How does an antibody hold a surface where charged, polar and greasy side chains lie side by side? This site on 7,8-dihydroneopterin aldolase from Enterobacteriaceae mixes all three across helices and loops, so a binder must cover the nonpolar patches while finding partners for the polar groups it buries.

Target sequence: MDIIFIKELTIMTYVGVYNWEKNRLQKLVLDLEISWNNQLAAISDNVVNCLNYEIITEVVISLVTGKHFSLIETVAENISDQLISQFKIPWILIKVSKPSAIPQASNVGVIIERGKR

Starting antibody Fv: VH: DVQLQESGPSLVKPSQTLSLTCSVTGDTITAFWWSWIRKFPGNRLEYMGYVLLYVGNQYNPSLKSRISITRDTSKNQYYLDLNSVTTEDTATYYCANNLPKYWGQGTLVTVSA VL: DIVLTQSPATLSVTPGNSVSLSCRASQSVDFLLHWYQQKSHESPRLLIKYADVRASGIPSRFSGSGSGTDFTLSINSVETEDFGMYFCQQNYYDPYTFGGGTKLEIK

Predicted complex (target, then binder):
Amino acid sequence: MDIIFIKELTIMTYVGVYNWEKNRLQKLVLDLEISWNNQLAAISDNVVNCLNYEIITEVVISLVTGKHFSLIETVAENISDQLISQFKIPWILIKVSKPSAIPQASNVGVIIERGKR
Amino acid sequence: DVQLQESGPSLVKPSQTLSLTCSVTGDTITAFWWSWIRKFPGNRLEYMGYVLLYVGNQYNPSLKSRISITRDTSKNQYYLDLNSVTTEDTATYYCANNLPKYWGQGTLVTVSA
Amino acid sequence: DIVLTQSPATLSVTPGNSVSLSCRASQSVDFLLHWYQQKSHESPRLLIKYADVRASGIPSRFSGSGSGTDFTLSINSVETEDFGMYFCQQNYYDPYTFGGGTKLEIK
Repeated sequence: MDIIFIKELTIMTYVGVYNWEKNRLQKLVLDLEISWNNQLAAISDNVVNCLNYEIITEVVISLVTGKHFSLIETVAENISDQLISQFKIPWILIKVSKPSAIPQASNVGVIIERGKR
Repeated sequence: DVQLQESGPSLVKPSQTLSLTCSVTGDTITAFWWSWIRKFPGNRLEYMGYVLLYVGNQYNPSLKSRISITRDTSKNQYYLDLNSVTTEDTATYYCANNLPKYWGQGTLVTVSA
Repeated sequence: DIVLTQSPATLSVTPGNSVSLSCRASQSVDFLLHWYQQKSHESPRLLIKYADVRASGIPSRFSGSGSGTDFTLSINSVETEDFGMYFCQQNYYDPYTFGGGTKLEIK
């Protein structure tokens, strides 16, 4: 199967456990790799590929901005659960990064992998 | 944390419509998919249907002509309507998110004359 | 509809021993097979998702394995709080379906 990727999807949202985080937008950066059957896309040509990218991005943005998450691990779990269930994705790798969380680091985050490539 | 709570009648007469409400806190219903599941006497679970972001409603074909799941985003609630009930619809009804990870407490609905 | 067949229907075990519960699907459900526990007067509790991923807050004595049509839930060193009903569920094909359950009871 071929891999589709979305790199550095940047979303401003509320995330974290501290009181100051509840009232301030923070940057989350998402990287997704998704297995995809290009043979189905090639047969239907054009519309299926376009809709998949746009719809996946809209779903992800809605999930991340639809509630205040305490943990980026939960963000990663909810995105993977939604995408797998909705699109029957055989394999997904997702990285959720919080670049401003640790001053001494350029980036911190979590990576989860679900399914079989 | 996400919390779900079912509300509605505990007794419904045959041929009437069973109507239940699920109230959701800790999440917005526009961000996740939301489902109804019921448990019959004898421990049999049935996935009745769900509403998904960008897909709409999906119903169990065995209920297709009788079931409706709707939502009100302003109240953060979603609803079950099951038409033309019979005694075989007696069950504990749960609202749940997808996968599901979170379940309501369940409400027993008895259908009898 | 995908039929999930759970066996055994009832499993009696002495606390401290280990058990395995089986779920077989009538067609491949890939890895989209989940396990739930339900105790008396409680709502179902997600134990394992995607065949082998433990849900948040679930003790490490619970583990899952399998893919396709044959799946196993294992409980190492059963504790008294583990007794109750166990269900498998698939969400690969609509309609989503549950297995008939395995009752885990004290021997």

Numbering is sequential along each chain. Binder residues carry a VH or VL label, and unlabelled residues belong to the target. All structures and binding changes here are computed by a model, not measured. The starting design is the current lead until a trial beats it.

Trial 1. What do VH Gly26Trp, VH Trp33Phe and VL Tyr50Lys do to binding?

Result: They sharply impair predicted binding, and the current lead stays. Beforehand, the VH Gly26 backbone hydrogen-bonds to Lys67, VH Trp33 rests on Ser85, and VL Tyr50 bonds to Asp81 while covering Ile84 and Arg114. The variant cannot be placed reliably, so the damage cannot be traced to one edit.

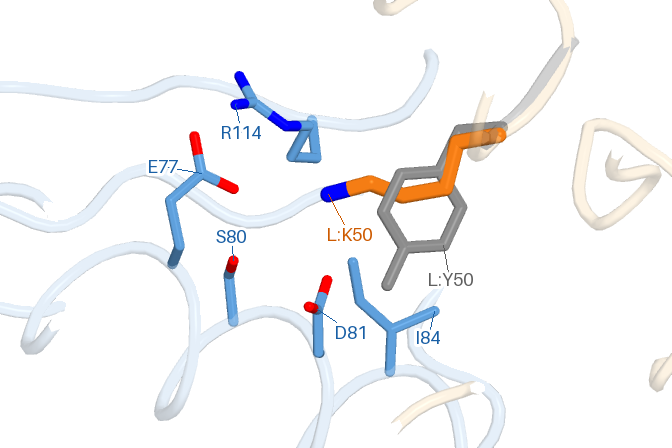
VL Tyr50Lys, laid onto the earlier pose near Asp81, Ile84 and Arg114, with the old side chain gray, the new one orange and target residues blue. Each close-up shows one of several predicted models, with close polar atoms joined by dashes; a bond that most other predictions lack is treated as absent in the text.

Trial 2. How do VH Leu53Pro and VH Gly56Asn affect recognition of the target?

Result: Predicted recognition improves, and both edits enter the current lead. VH Leu53 only grazes Ser62 and Gln86, and the proline makes no lasting contact. VH Asn56 brushes Asn46, which the glycine does not. Elsewhere, VL Asp94 gains a hydrogen bond and packing with Ser44, while VH Ala31 leaves Leu63 and VH Phe32 leaves Lys67. The benefit may be indirect, through a reshaped CDR-H2 loop.

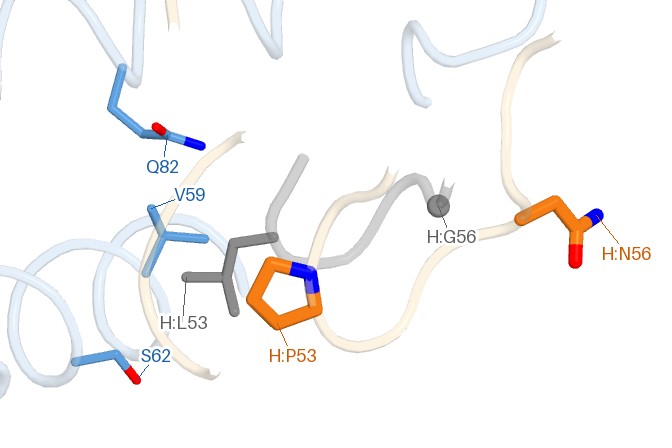
VH Leu53Pro and VH Gly56Asn, with Val59, Ser62 and Gln82.

Trial 3. Would a variant with VH Phe32Trp, VH Trp33Tyr and VL Asp94Ser bind more weakly or more strongly than the current lead?

Result: More weakly, the model predicts, so the edits are dropped. VH Trp32 extends beyond Leu63 to Asn78 and Gln82, and VH Tyr33 adds a bond to the Ser85 backbone. But VL Ser94 gives up the aspartate's hydrogen bonds to Ile43 and Ser44, and VH Asn98 loses its own to Asp81 and Ser85. These losses plausibly outweigh the gains.

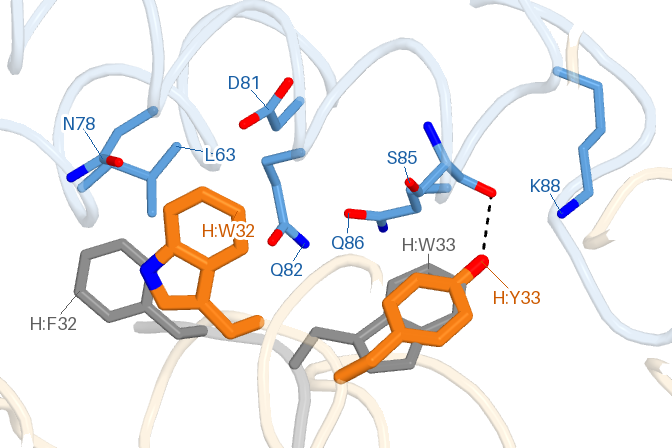
VH Trp33Tyr and VH Phe32Trp, with Leu63, Asn78, Gln82, Ser85 and Gln86.

Trial 4. How does affinity change with VH Thr28Gln, VH Leu52Val and VL Asp94Asn?

Result: Predicted affinity falls, and the current lead stands. VH Gln28 sits more firmly on Gly66, and VH Val52 keeps the leucine's contact with Gln86. VL Asn94, despite having aspartate's shape, lets go of Ile43 and Ser44. A carboxylate may suit the serine hydroxyl better, though this edit is not tested alone.

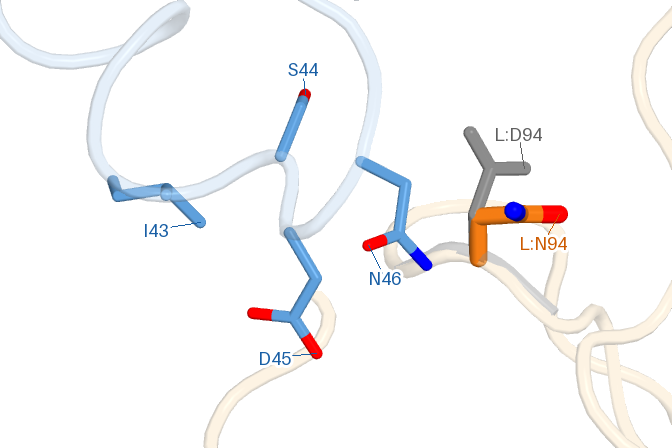
VL Asp94Asn, with Ile43, Ser44, Asp45 and Asn46.

Trial 5. Does the binder hold the target better with VH Phe32Leu?

Result: No, predicted binding is worse, and the phenylalanine stays. Leucine still meets Leu63 and adds Gln82, but the hydrogen bonds from VH Asn98 to the Asp81 backbone and from VL Asp94 to Ser44 disappear. The flat ring may help seat the wider interface.

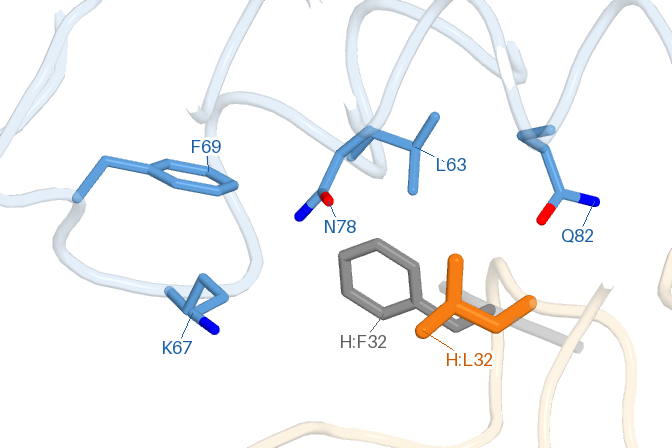
VH Phe32Leu, with Leu63, Lys67, Asn78 and Gln82.

Trial 6. What does VL Asn91Ser do to binding?

Result: It impairs predicted binding and is discarded. The backbone hydrogen bond to Lys88 survives, so the local contact does not explain the result. Although VH Thr28 and VH Phe32 gain contacts, VL Asp94 loses Ser44, suggesting that the shorter side chain lets CDR-L3 shift.

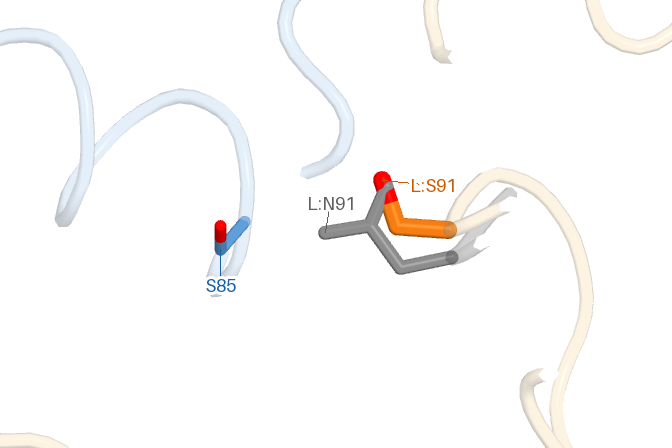
VL Asn91Ser beside Ser85.

Trial 7. How well is the target recognised with VH Gly26Leu and VH Leu52Glu?

Result: Recognition suffers in the model, and neither edit is kept. VH Leu26 loses the glycine's faint contact with Lys67. VH Glu52 trades packing on Gln86 for a hydrogen bond to Gln82, while VH Asn98 loses its bonds to Asp81 and Ser85. The new bond apparently does not cover those costs.

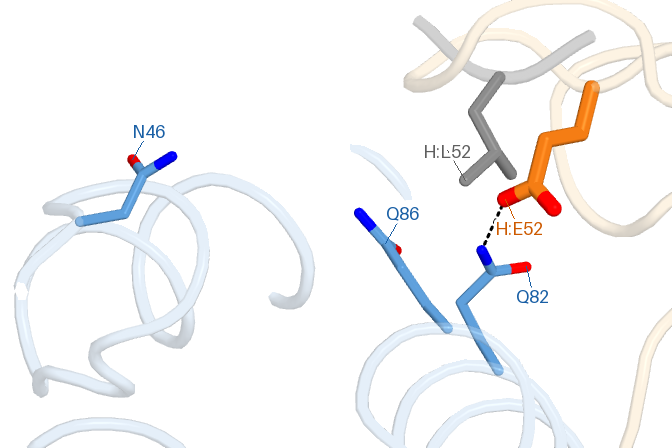
VH Leu52Glu, with Asn46, Gln82 and Gln86.

Trial 8. Would the VL Leu32Val variant bind more weakly or more strongly?

Result: More weakly, by prediction, so the leucine remains. It packs against Ile84, whereas valine, one carbon shorter, has no stable contact. VL Asp94 also leaves Ser44, and VH Ala31 leaves Ser62. This hydrophobic spot seems to need reach.

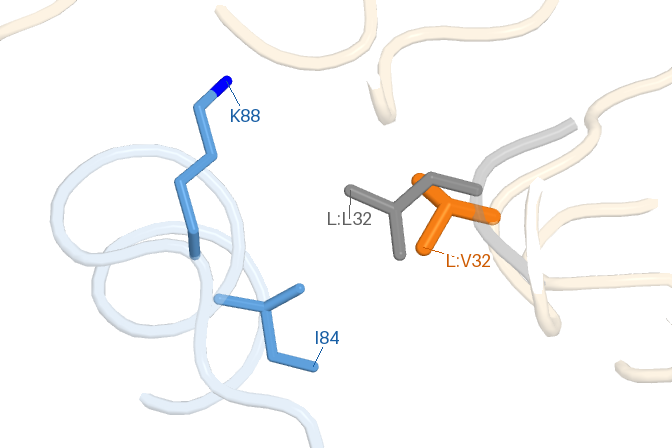
VL Leu32Val, with Ile84 and Lys88.

Trial 9. What happens to affinity with VH Ala31Asn and VH Asn98Asp?

Result: Predicted affinity falls, leaving the current lead in place. VH Asn31 replaces packing on Ser62 with hydrogen bonds to Ser62 and Gln82. VH Asp98, however, loses the amide's bonds to Ser85 and the Asp81 backbone and puts a negative charge beside Asp81. Repulsion is the likely cost, since this aspartate also cannot donate a hydrogen bond as asparagine does.

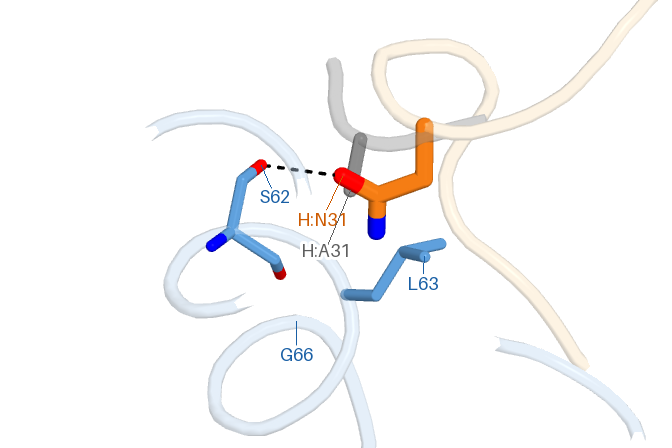
VH Ala31Asn, with Ser62, Leu63 and Gly66.

Trial 10. Is binding better with VH Trp33Leu, VH Asn98Asp and VL Tyr93Glu?

Result: No, it is predicted to be far worse, and all are dropped. The edits remove the rings lying on Ser85 and Gln86 (VH Trp33) and on Ile43 (VL Tyr93), and again bring an acid to the position facing Asp81. No trustworthy arrangement of the complex emerges, so each edit's share is unknown.

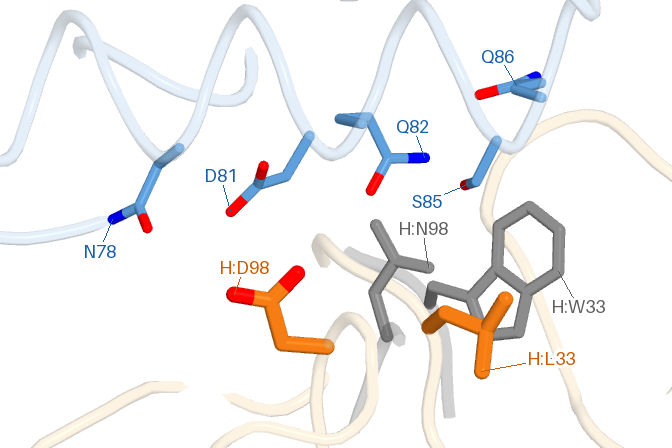
VH Asn98Asp and VH Trp33Leu, with Asp81, Gln82, Ser85 and Gln86.

Trial 11. What does VL Asn91Glu do to binding?

Result: It impairs predicted binding, so the asparagine stays. Glutamate keeps the backbone bond to Lys88 and adds packing and a hydrogen bond with Ser85. Yet VL Leu32 leaves Ile84, and VH Asn98 loses the Asp81 backbone. Both the shorter serine and the longer glutamate seem to unsettle other contacts.

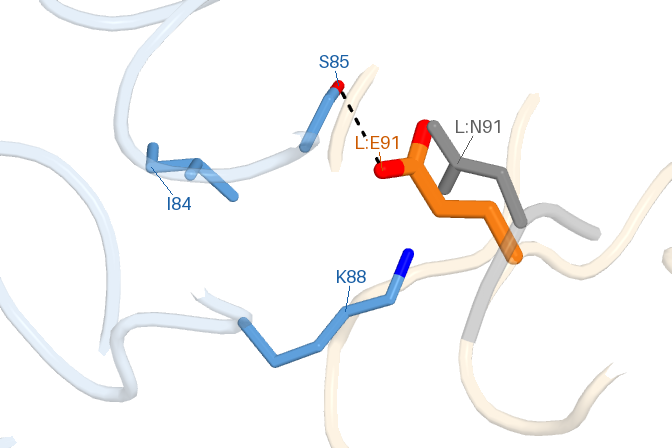
VL Asn91Glu, with Ile84, Ser85 and Lys88.

Trial 12. How does VL Phe31Tyr affect recognition?

Result: Predicted recognition improves, and the edit joins the current lead. The ring stays against Pro90 and Gly115, though it loses Ile84, and gains a hydrogen bond to the Ile89 backbone. The added hydroxyl probably explains the gain by satisfying a main-chain polar group.

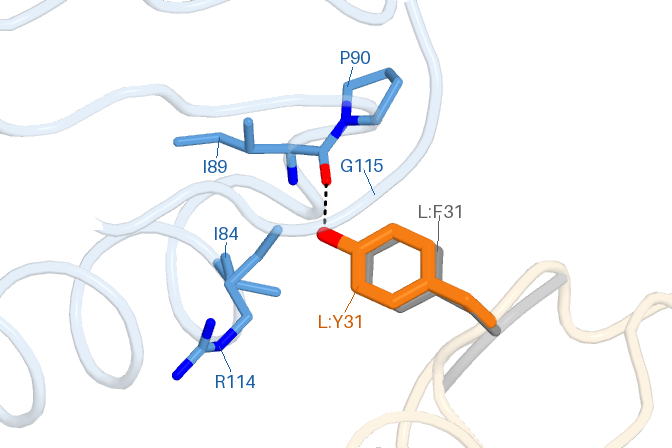
VL Phe31Tyr, with Ile84, Ile89, Pro90 and Gly115.

Trial 13. Would VH Phe32Leu with VL Tyr50Val weaken binding or strengthen it?

Result: Weaken it, the model predicts, and the current lead holds. VH Leu32 keeps Leu63, but VL Val50 loses the tyrosine's bond and packing with Asp81 and only skims Ile84 and Arg114. Valine looks too small to span this patch. VH Phe32Leu is unfavorable alone in trial 5, however, so the valine's share is uncertain.

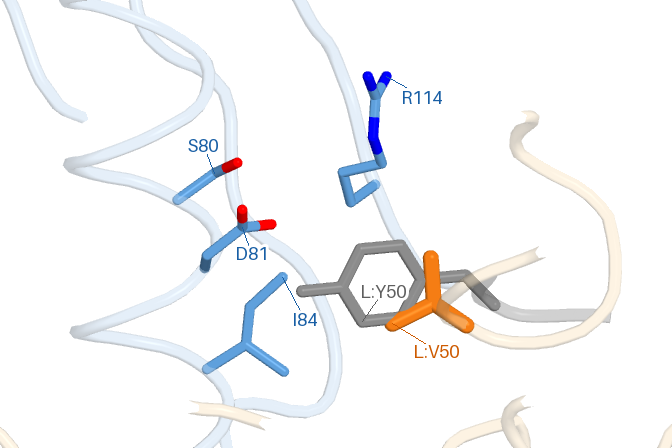
VL Tyr50Val, with Asp81, Ile84 and Arg114.

Trial 14. How does affinity respond to VH Tyr50Glu and VH Asn98Asp?

Result: Predicted affinity falls steeply, and both edits are rejected. In the current lead, VH Tyr50 hydrogen-bonds to Asn46, and VH Asn98 to Asp81 and Ser85. The model finds no convincing fit for the variant. Repulsion from Asp81 is again a suspect, though VH Asn98Asp is never tested alone.

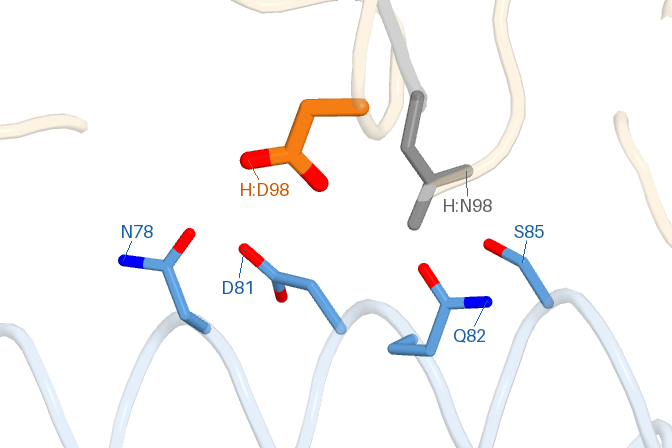
VH Asn98Asp, laid onto the earlier pose near Asn78, Asp81, Gln82 and Ser85.

Trial 15. Does the binder do better with VH Leu99Ile, VL Leu32Met and VL Tyr50Trp?

Result: Yes, predicted binding is better, and all three are kept. VH Ile99 packs against Asp81, where leucine has no lasting contact. VL Met32 turns glancing contacts with Ile84 and Lys88 into packing. VL Trp50 still bonds to Asp81 and covers Ile84, exchanging Arg114 for Ser85. VL Asn91 also bonds to Ser85, and VL Tyr92 meets Lys88. Fuller coverage of this helix is a plausible reason, but the credit cannot be divided.

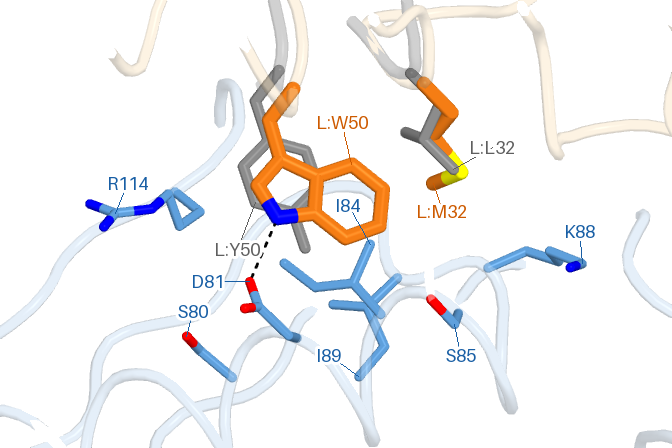
VL Tyr50Trp and VL Leu32Met, with Asp81, Ile84, Ser85, Lys88 and Arg114.

The best design carries VH Leu53Pro, VH Gly56Asn, VH Leu99Ile, VL Phe31Tyr, VL Leu32Met and VL Tyr50Trp. Its interface is modelled with confidence, and it is predicted to bind far better than the start.

Final sequence: VH: DVQLQESGPSLVKPSQTLSLTCSVTGDTITAFWWSWIRKFPGNRLEYMGYVLPYVNNQYNPSLKSRISITRDTSKNQYYLDLNSVTTEDTATYYCANNIPKYWGQGTLVTVSA VL: DIVLTQSPATLSVTPGNSVSLSCRASQSVDYMLHWYQQKSHESPRLLIKWADVRASGIPSRFSGSGSGTDFTLSINSVETEDFGMYFCQQNYYDPYTFGGGTKLEIK

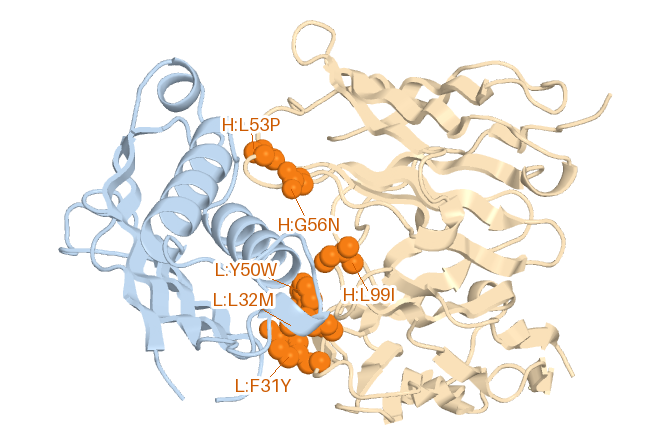
The whole final complex, with the target pale blue, the binder pale orange and the side chains that differ from the start as orange spheres.

So what does this target want? The predictions favor close coverage of the helix bearing Asp81, Ile84 and Ser85. Asp81 takes positive partners in VL Lys49 and VH Lys101, and neutral hydrogen-bonding ones in VH Asn98 and a large aromatic at VL position 50. Ile84 suits a long hydrophobic side chain at VL position 32, and Ser85 is met by VH Trp33 and VL Asn91.

Around that core, the predictions favor tyrosine at VL position 31 for the Ile89 backbone, aspartate at VL position 94 for Ile43 and Ser44, and phenylalanine at VH position 32 against Leu63. They disfavor an acid facing Asp81, smaller side chains against Ile84, and new hydrogen bonds that come at the expense of established contacts.